# Nanobody mutations at the interface with a DUF5655 protein

The target is a bacterial DUF5655 domain-containing protein.

Target sequence: MADTDKAIATQIGNIEKKTGKSMAQLGAAIAKSGKAKHGEIRTWLIETYGLGHGDANLVAHHSLKSDGASAAKASGASTDDVLAEIYAGKKAALRPIHDKLMAAIAKMGDFEIAPKKGYVSLRRKKQFAMLGPKTNDRFELGLNLKDDISDTRVKIVPPGGMCQYIVPLTTADEVDAKIVGYVKRAFDAAG

Starting nanobody, numbered sequentially: QVQLQESGGGLVQSGGSLRLSCAASRNISDFAWMGWYRQAPGNQRELVASINSDGITTYVDSVKGRFTISRDIAENTVYLQMNSLNPEDTAVYYCKGQIARHYGVSSYWGKGTQVTVSS

Modelled complex:
Amino acid sequence: MADTDKAIATQIGNIEKKTGKSMAQLGAAIAKSGKAKHGEIRTWLIETYGLGHGDANLVAHHSLKSDGASAAKASGASTDDVLAEIYAGKKAALRPIHDKLMAAIAKMGDFEIAPKKGYVSLRRKKQFAMLGPKTNDRFELGLNLKDDISDTRVKIVPPGGMCQYIVPLTTADEVDAKIVGYVKRAFDAAG
Amino acid sequence: QVQLQESGGGLVQSGGSLRLSCAASRNISDFAWMGWYRQAPGNQRELVASINSDGITTYVDSVKGRFTISRDIAENTVYLQMNSLNPEDTAVYYCKGQIARHYGVSSYWGKGTQVTVSS
């Protein structure tokens, strides 16, 4: 297994070489830009310094951490680094699905995100959903829900898996009120 | 960058009312979800009431009909109106806000405000 700390240190070094600026200097530049949201910061970094997506994500994460975020916020920032790696390369095309689901779920209530290799686990008292790419062009939404679902888009997971249902998705437009409703049922059952 | 400040706590007699305020340092329309938690001595922190960006509210059963959560976007403030208070409502009350981020969510807590209900 690759040493994550060494990989991050190498990535920082490469960013500093590419931009000619330290991470602290990049943070100051971001502050002067007036960008405050992670996506805006990342886009601005890509446009301004020619950074790749993963590099821009790391810099954006680092800059937001330095704004005095709590210890709980720092763990959320670590989540951003893992998520950037999950959606690297060809899997980046699946990221709009993740973002649309997350925006809807963020309105449902309080929950925790547990990043894993290749996906995230969404949890309250227990896991209620799993989000991540399955292949380069297919996203999977896993649901922890005992109730029956009758929907051709919803697949039953054999016993012994981490969830009861899988919803394969290929575009963000497929994330509609019905799919969000299934997540809401799982969310409510987990709390 | 994001700060939440509670106010409005204090000592009140049983049957009385208080209104808690949670002032945010930025537009509360940026929060996908905001809520009030409370923690009594010896207990875990529990969700009391919440309101999301669509205006949908939730309440724990023990406060339904007595507490009302609301927001004033112009004032960047979320309120908790607490009526018919009883000693079991004695706790530190915390405001929490949740913002959707690119990959996930960021959560912010206030420092808390004490509510004490005497019998």

All complexes described here are computed models, and every binding outcome is a prediction rather than a measurement.

## CDR1 and the base of CDR3

The CDR1 mutant p.Ala32Leu should, by prediction, bind far less tightly than the starting design, which remains the incumbent. Binder Ala32 rests against target Ala106 and Lys107, whereas leucine yields no reliable pose. The space may be too shallow for a larger side chain.

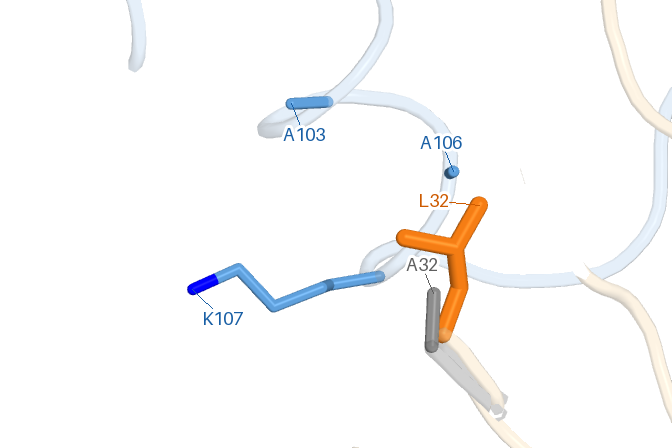
Mutation p.Ala32Leu near target Ala106 and Lys107, with the old side chain gray, the new one orange and target residues blue. Each close-up shows one of several predicted models, with close polar atoms joined by dashes; the text goes by what most predictions agree on, which may be fewer bonds.

With p.Ala32Asp and the CDR3 mutation p.Gln98Arg, the modeled complex seems much more loosely bound. Binder Gln98 normally hydrogen-bonds to the backbone of target Ala106 and Gly109. Although the new charges look complementary to target Lys107 and Asp110, the mutant cannot be placed with confidence. Either mutation could be responsible, and neither is kept.

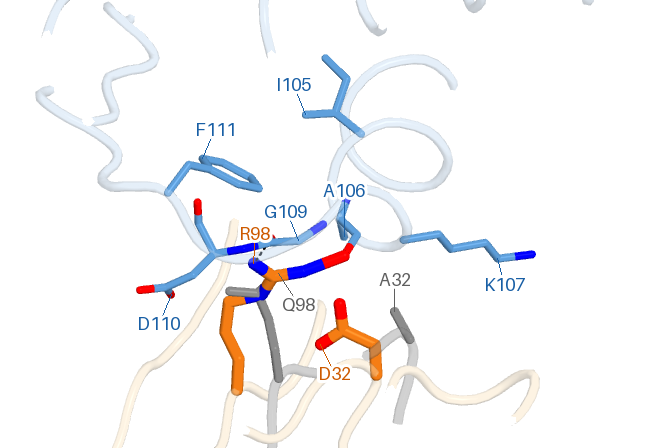
Mutations p.Ala32Asp and p.Gln98Arg near target Ala106, Lys107, Gly109 and Asp110.

With p.Gln98Ile and p.Tyr108Trp, both in CDR3, the binder likely ranks far below the incumbent in predicted binding. No dependable pose emerges, and both are dropped. Isoleucine cannot form glutamine's hydrogen bonds, while binder Tyr108 has no stable target contact to lose. Position 98 is thus the likelier cause, though it is not isolated.

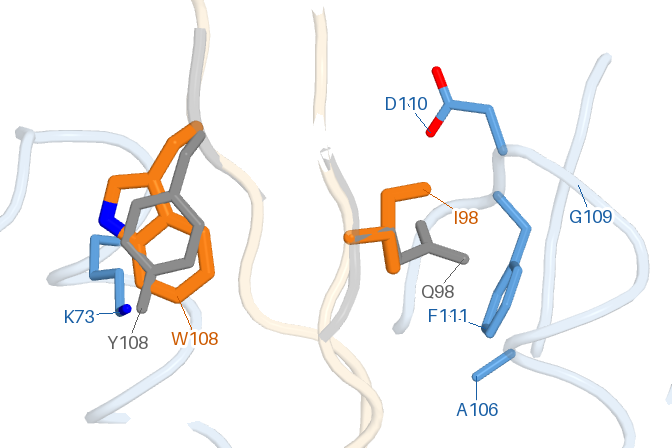
Mutations p.Gln98Ile and p.Tyr108Trp, with target Lys73, Ala106 and Gly109.

## CDR2 and the middle of CDR3

The CDR3 mutant p.Gly104Ile is predicted to bind about as well as the incumbent, which stays. Glycine only grazes target Met102 and Ile113, while isoleucine lies against target Asp80 in a shifted pose. Binder Tyr103 gains contacts with target His98 and Asp99, and binder Val105 trades target Ala106 for Met102. Gains and losses appear to cancel.

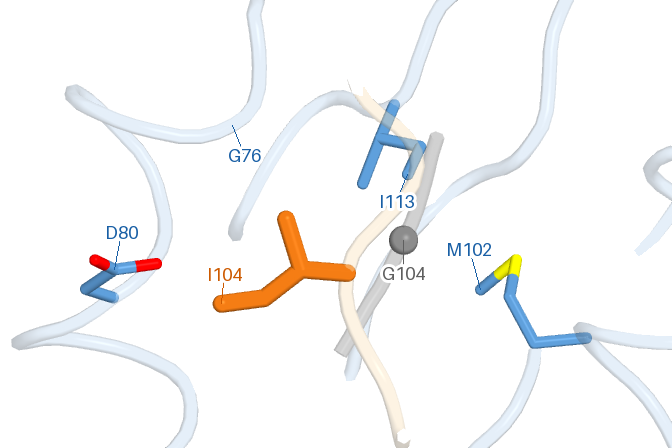
Mutation p.Gly104Ile, with target Asp80, Met102 and Ile113.

With p.Ala32Val and the CDR2 mutation p.Ser53Arg, the computed complex seems far looser, and both are discarded. Binder Ser53 only brushes target Lys107, and the mutant's placement is uncertain. Valine may crowd position 32, or arginine may repel that lysine.

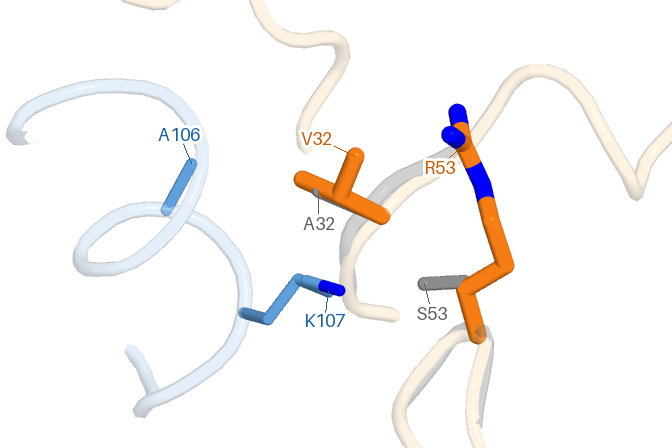
Mutations p.Ala32Val and p.Ser53Arg near target Ala106 and Lys107.

With p.Asp54Gly in CDR2, the binder likely ranks below the incumbent in predicted affinity, so aspartate stays. Its salt bridge to target Lys107 disappears, and glycine makes no lasting contact. As the pose moves, binder Ala32 also loses that lysine, suggesting that the charge pair holds it against both loops.

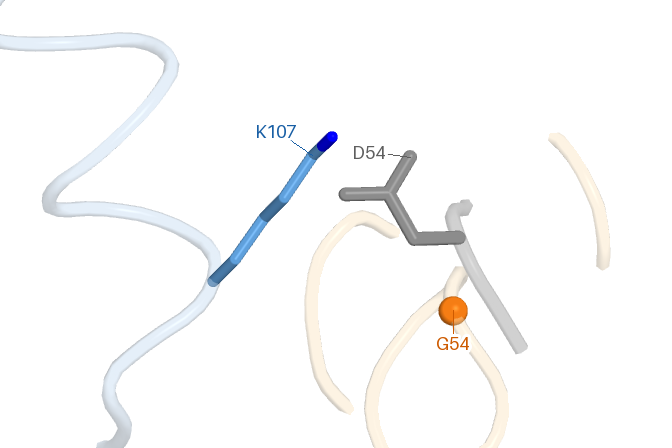
Mutation p.Asp54Gly beside target Lys107.

The mutant combining p.Thr58Lys in CDR2 with p.Tyr103Gly in CDR3 is expected to bind more tightly, and becomes the incumbent. Binder Thr58 has no persistent contact, but lysine hydrogen-bonds to the backbone of target Met108, despite the like charge of target Lys184 nearby. Glycine gives up tyrosine's packing on target Asp80, Leu83, Ala84 and Arg95, and its hydrogen bond to Arg95, yet keeps the backbone bond to target His98. Removing the ring may let the loop settle into the shifted pose, although this comparison cannot divide the credit.

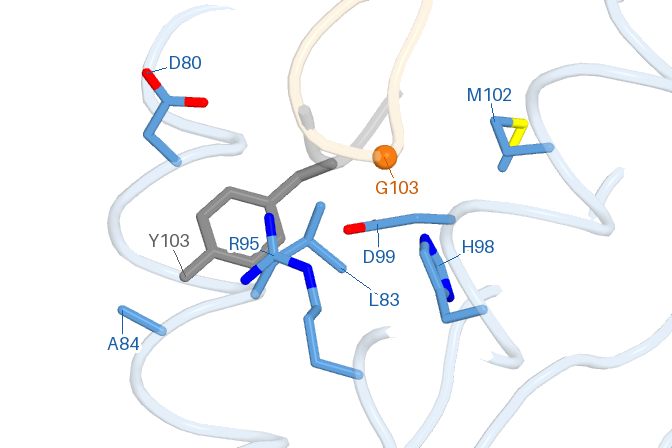
Mutation p.Tyr103Gly, with target Asp80, Leu83, Arg95 and His98.

With p.Val105Asn in CDR3, the predicted complex seems much more weakly bound, and valine is retained. Binder Val105 sits against target Ala106 and Phe111, while the mutant finds no convincing pose. A polar amide probably pays to shed water on this nonpolar patch without gaining a partner.

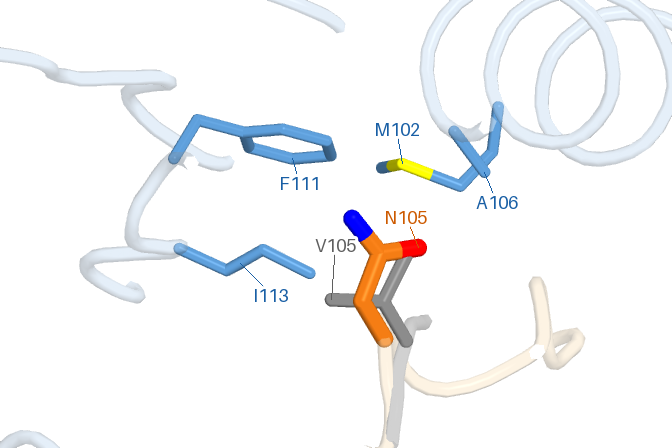
Mutation p.Val105Asn near target Ala106, Phe111 and Ile113.

With p.Asn52His in CDR2 and p.Gln98Leu, the binder likely ranks far below the incumbent in modeled binding. Its position is unresolved, and neither mutation is adopted. Binder Asn52 has only marginal contact with target Lys107 at this stage. Leucine cannot hydrogen-bond to the backbone of target Ala106 and Gly109, a plausible cause, though the bulkier histidine may contribute.

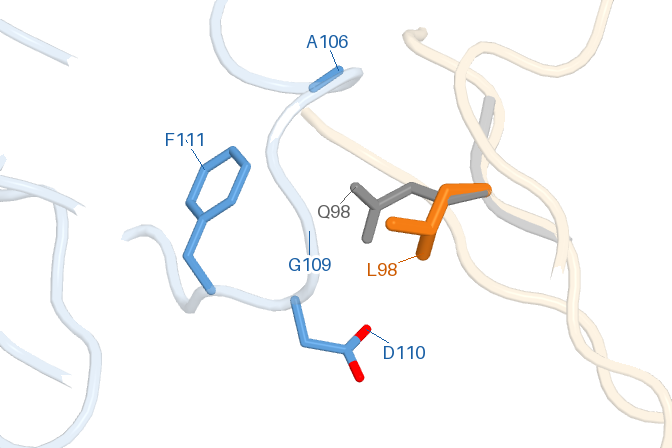
Mutation p.Gln98Leu near target Ala106, Gly109 and Asp110.

The reversion p.Gly103Tyr should, by prediction, bind far less tightly than the incumbent, so glycine stays. Glycine bonds through its backbone to target His98, and restoring the ring leaves no trustworthy pose. Glycine therefore appears important when binder Lys58 is present. Tyrosine is accommodated in the starting design, so its fit seems to depend on context.

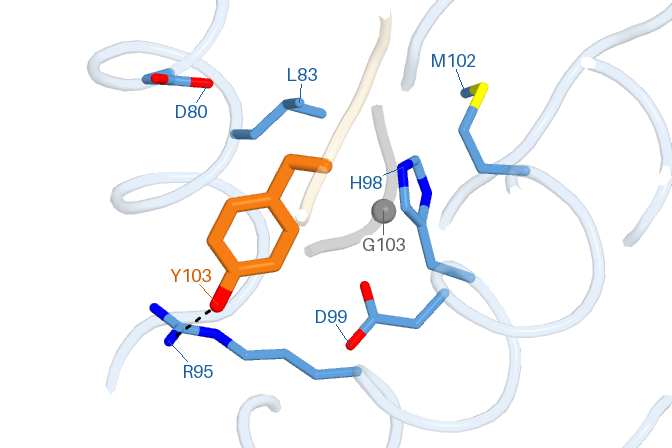
Mutation p.Gly103Tyr, with target Leu83, Arg95 and His98.

## CDR1 and CDR3 along the target's helices and loops

With p.Ala32Glu, the modeled complex seems more loosely bound, and alanine is kept. Glutamate scarcely reaches target Ala106 and Lys107, and the binder shifts. Binder Trp33 gains contacts with target Ala106 and Met108, and binder Gln98 moves a backbone hydrogen bond from target Ala106 to Phe111. However, binder Asp54 loses its salt bridge to target Lys107. The longer side chain apparently displaces an existing charge pair without forming its own.

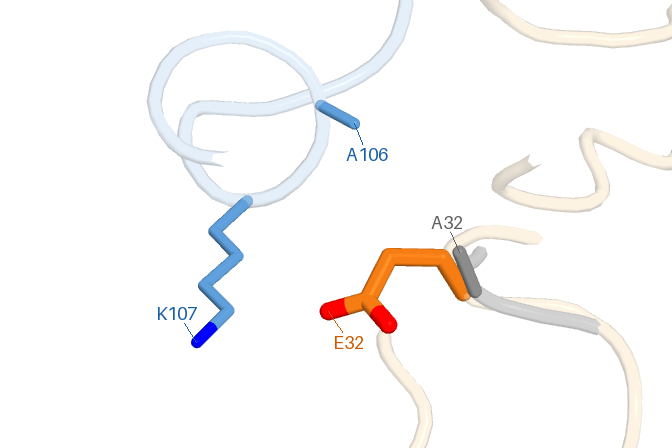
Mutation p.Ala32Glu beside target Ala106 and Lys107.

With p.Gly104Ile and p.Ser106Tyr in CDR3, the binder likely ranks above the incumbent in predicted binding, and both are carried forward. Isoleucine replaces glycine's glancing contacts with packing against target Thr79, Asp80 and Leu83. Tyrosine reaches target Gly76, where serine has no steady partner, while binder Val105 slips off target Ala106. The added buried surface may explain the gain. Isoleucine alone is neutral in the starting design, so the difference could reflect tyrosine, the intervening mutations or their combination.

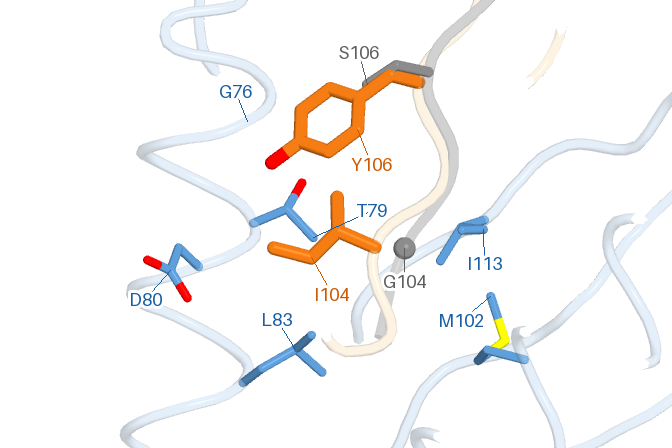
Mutations p.Gly104Ile and p.Ser106Tyr, with target Gly76, Thr79, Asp80 and Leu83.

The CDR1 mutant p.Trp33Leu is predicted to bind more tightly, and takes over as incumbent. Tryptophan covers target Gly109 and Asp110, whereas leucine touches only Gly109. The pose adjusts, and binder Val105 regains target Ala106. A smaller hydrophobic side chain may let the binder seat better on this loop.

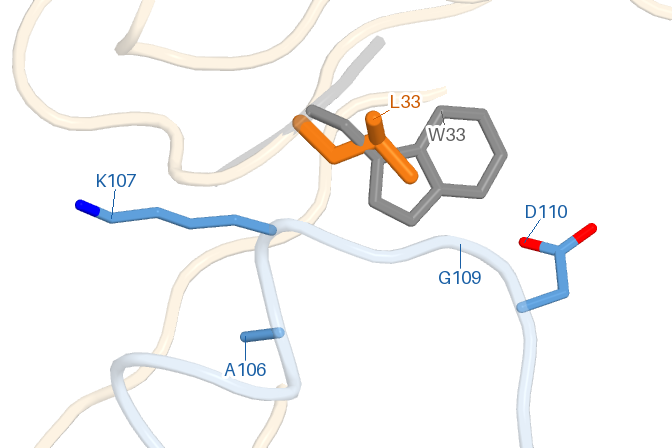
Mutation p.Trp33Leu near target Gly109 and Asp110.

With p.Gln98Asn, the computed complex seems about as tightly bound, and the incumbent stands. The shorter amide hydrogen-bonds to target Asp110 instead of the backbone of Ala106 and Gly109. Binder Tyr37 stops packing against target Asp110, and binder Val105 leaves target Ala106. The new polar partner apparently compensates.

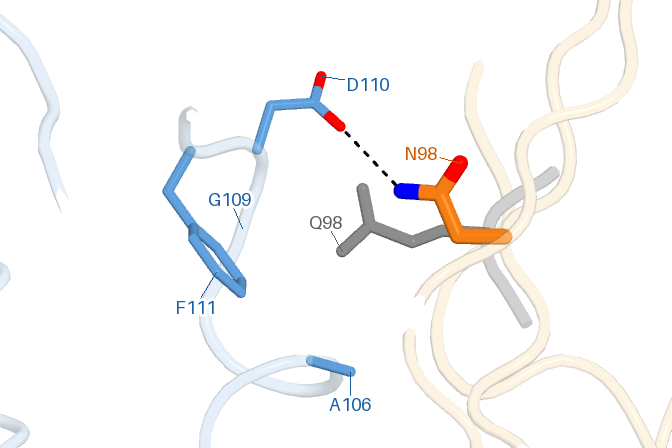
Mutation p.Gln98Asn, with target Ala106, Gly109 and Asp110.

With p.Val105Pro, the binder likely ranks alongside the incumbent in predicted affinity, and valine stays. Proline keeps target Phe111 and Ile113 and exchanges target Ala106 for Met102 as the pose shifts. Set against the asparagine result, this suggests that compact, nonpolar character matters more than exact shape.

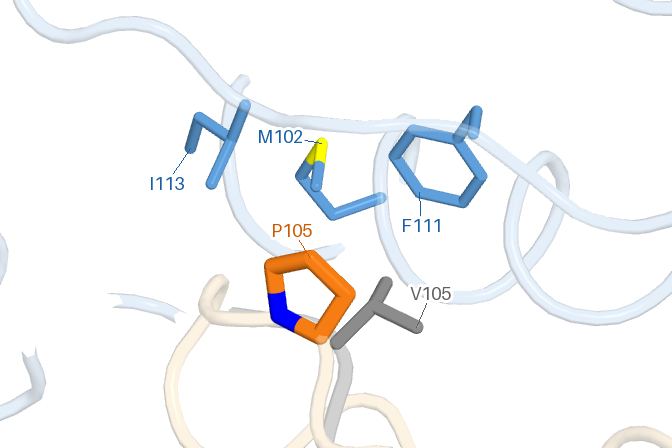
Mutation p.Val105Pro, with target Met102, Phe111 and Ile113.

The mutant carrying p.Ala32Trp and the CDR3 mutation p.Tyr106Arg is expected to bind far less tightly, and is set aside. It has no well-defined pose. Binder Tyr106 now only skims target Asp80, whereas tryptophan must fit alanine's place against target Ala106 and Lys107. Crowding would agree with the other results at position 32, but arginine cannot be excluded.

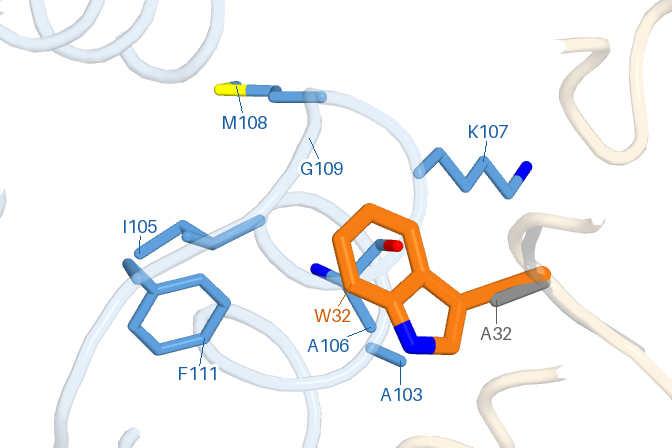
Mutation p.Ala32Trp near target Ala103, Ala106 and Lys107.

With p.Leu33Asp and p.Tyr106Arg, the predicted complex seems far more loosely bound, and neither is retained. The pose is again indeterminate. Aspartate replaces leucine's nonpolar contact on target Gly109 with a negative charge near target Asp110, which may repel it. Arginine could in principle pair with target Asp80, but it is never tested alone, so its effect is unknown.

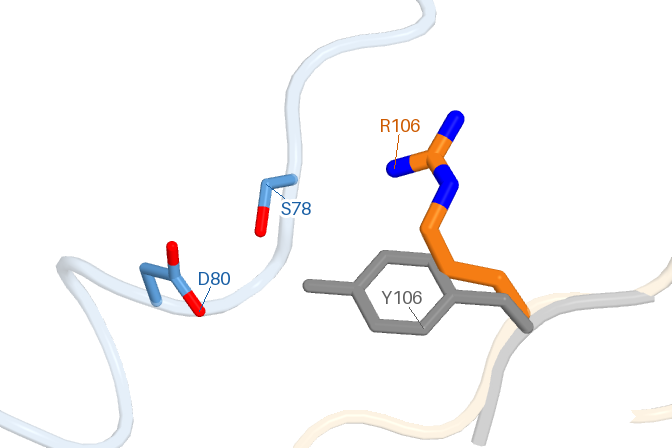
Mutation p.Tyr106Arg near target Ser78 and Asp80.

## The interface as a whole

The best design carries p.Trp33Leu, p.Thr58Lys, p.Tyr103Gly, p.Gly104Ile and p.Ser106Tyr. It has a confidently modeled interface and is predicted to bind far better than the starting nanobody.

Final sequence: QVQLQESGGGLVQSGGSLRLSCAASRNISDFALMGWYRQAPGNQRELVASINSDGITKYVDSVKGRFTISRDIAENTVYLQMNSLNPEDTAVYYCKGQIARHGIVYSYWGKGTQVTVSS

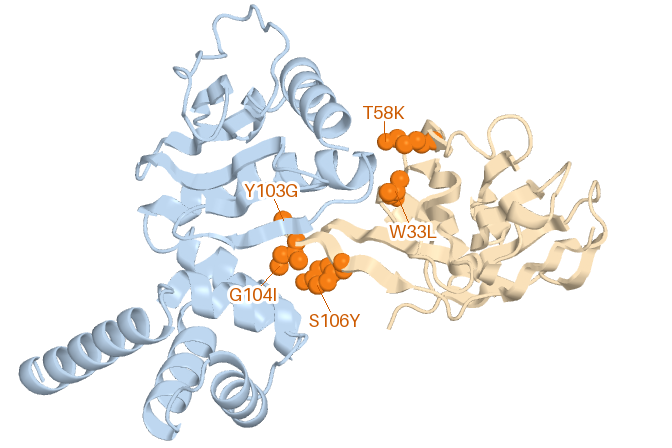
The final complex, with the target pale blue, the binder pale orange and side chains that differ from the start as orange spheres.

Around target residues 106–110, the predictions favor close fit and paired polar groups. Binder position 32 suits alanine, and position 33 suits leucine over tryptophan. Binder Asp54 and Asn52 engage target Lys107, while binder Lys58 bonds to the backbone of target Met108. Framework Tyr37 and CDR3 Lys96 of the binder, neither of them varied, hold target Asp110. Binder position 98 accepts either glutamine or asparagine as a hydrogen-bonding amide.

Along the rest of CDR3, the models favor glycine at 103, whose backbone bonds to target His98 and Asp99, and a compact nonpolar residue at 105 against target Phe111 and Ile113. Binder Ile104 covers target Thr79, Asp80 and Leu83; its predicted benefit appears only together with binder Tyr106, which itself ends with little contact.

The predictions argue against enlarging binder position 32, removing the acid at 54, placing a polar amide at 105 or restoring tyrosine at 103 alongside Lys58. Aliphatic residues or arginine at 98, aspartate at 33 and arginine at 106 also look unfavorable, though only on evidence from paired mutations.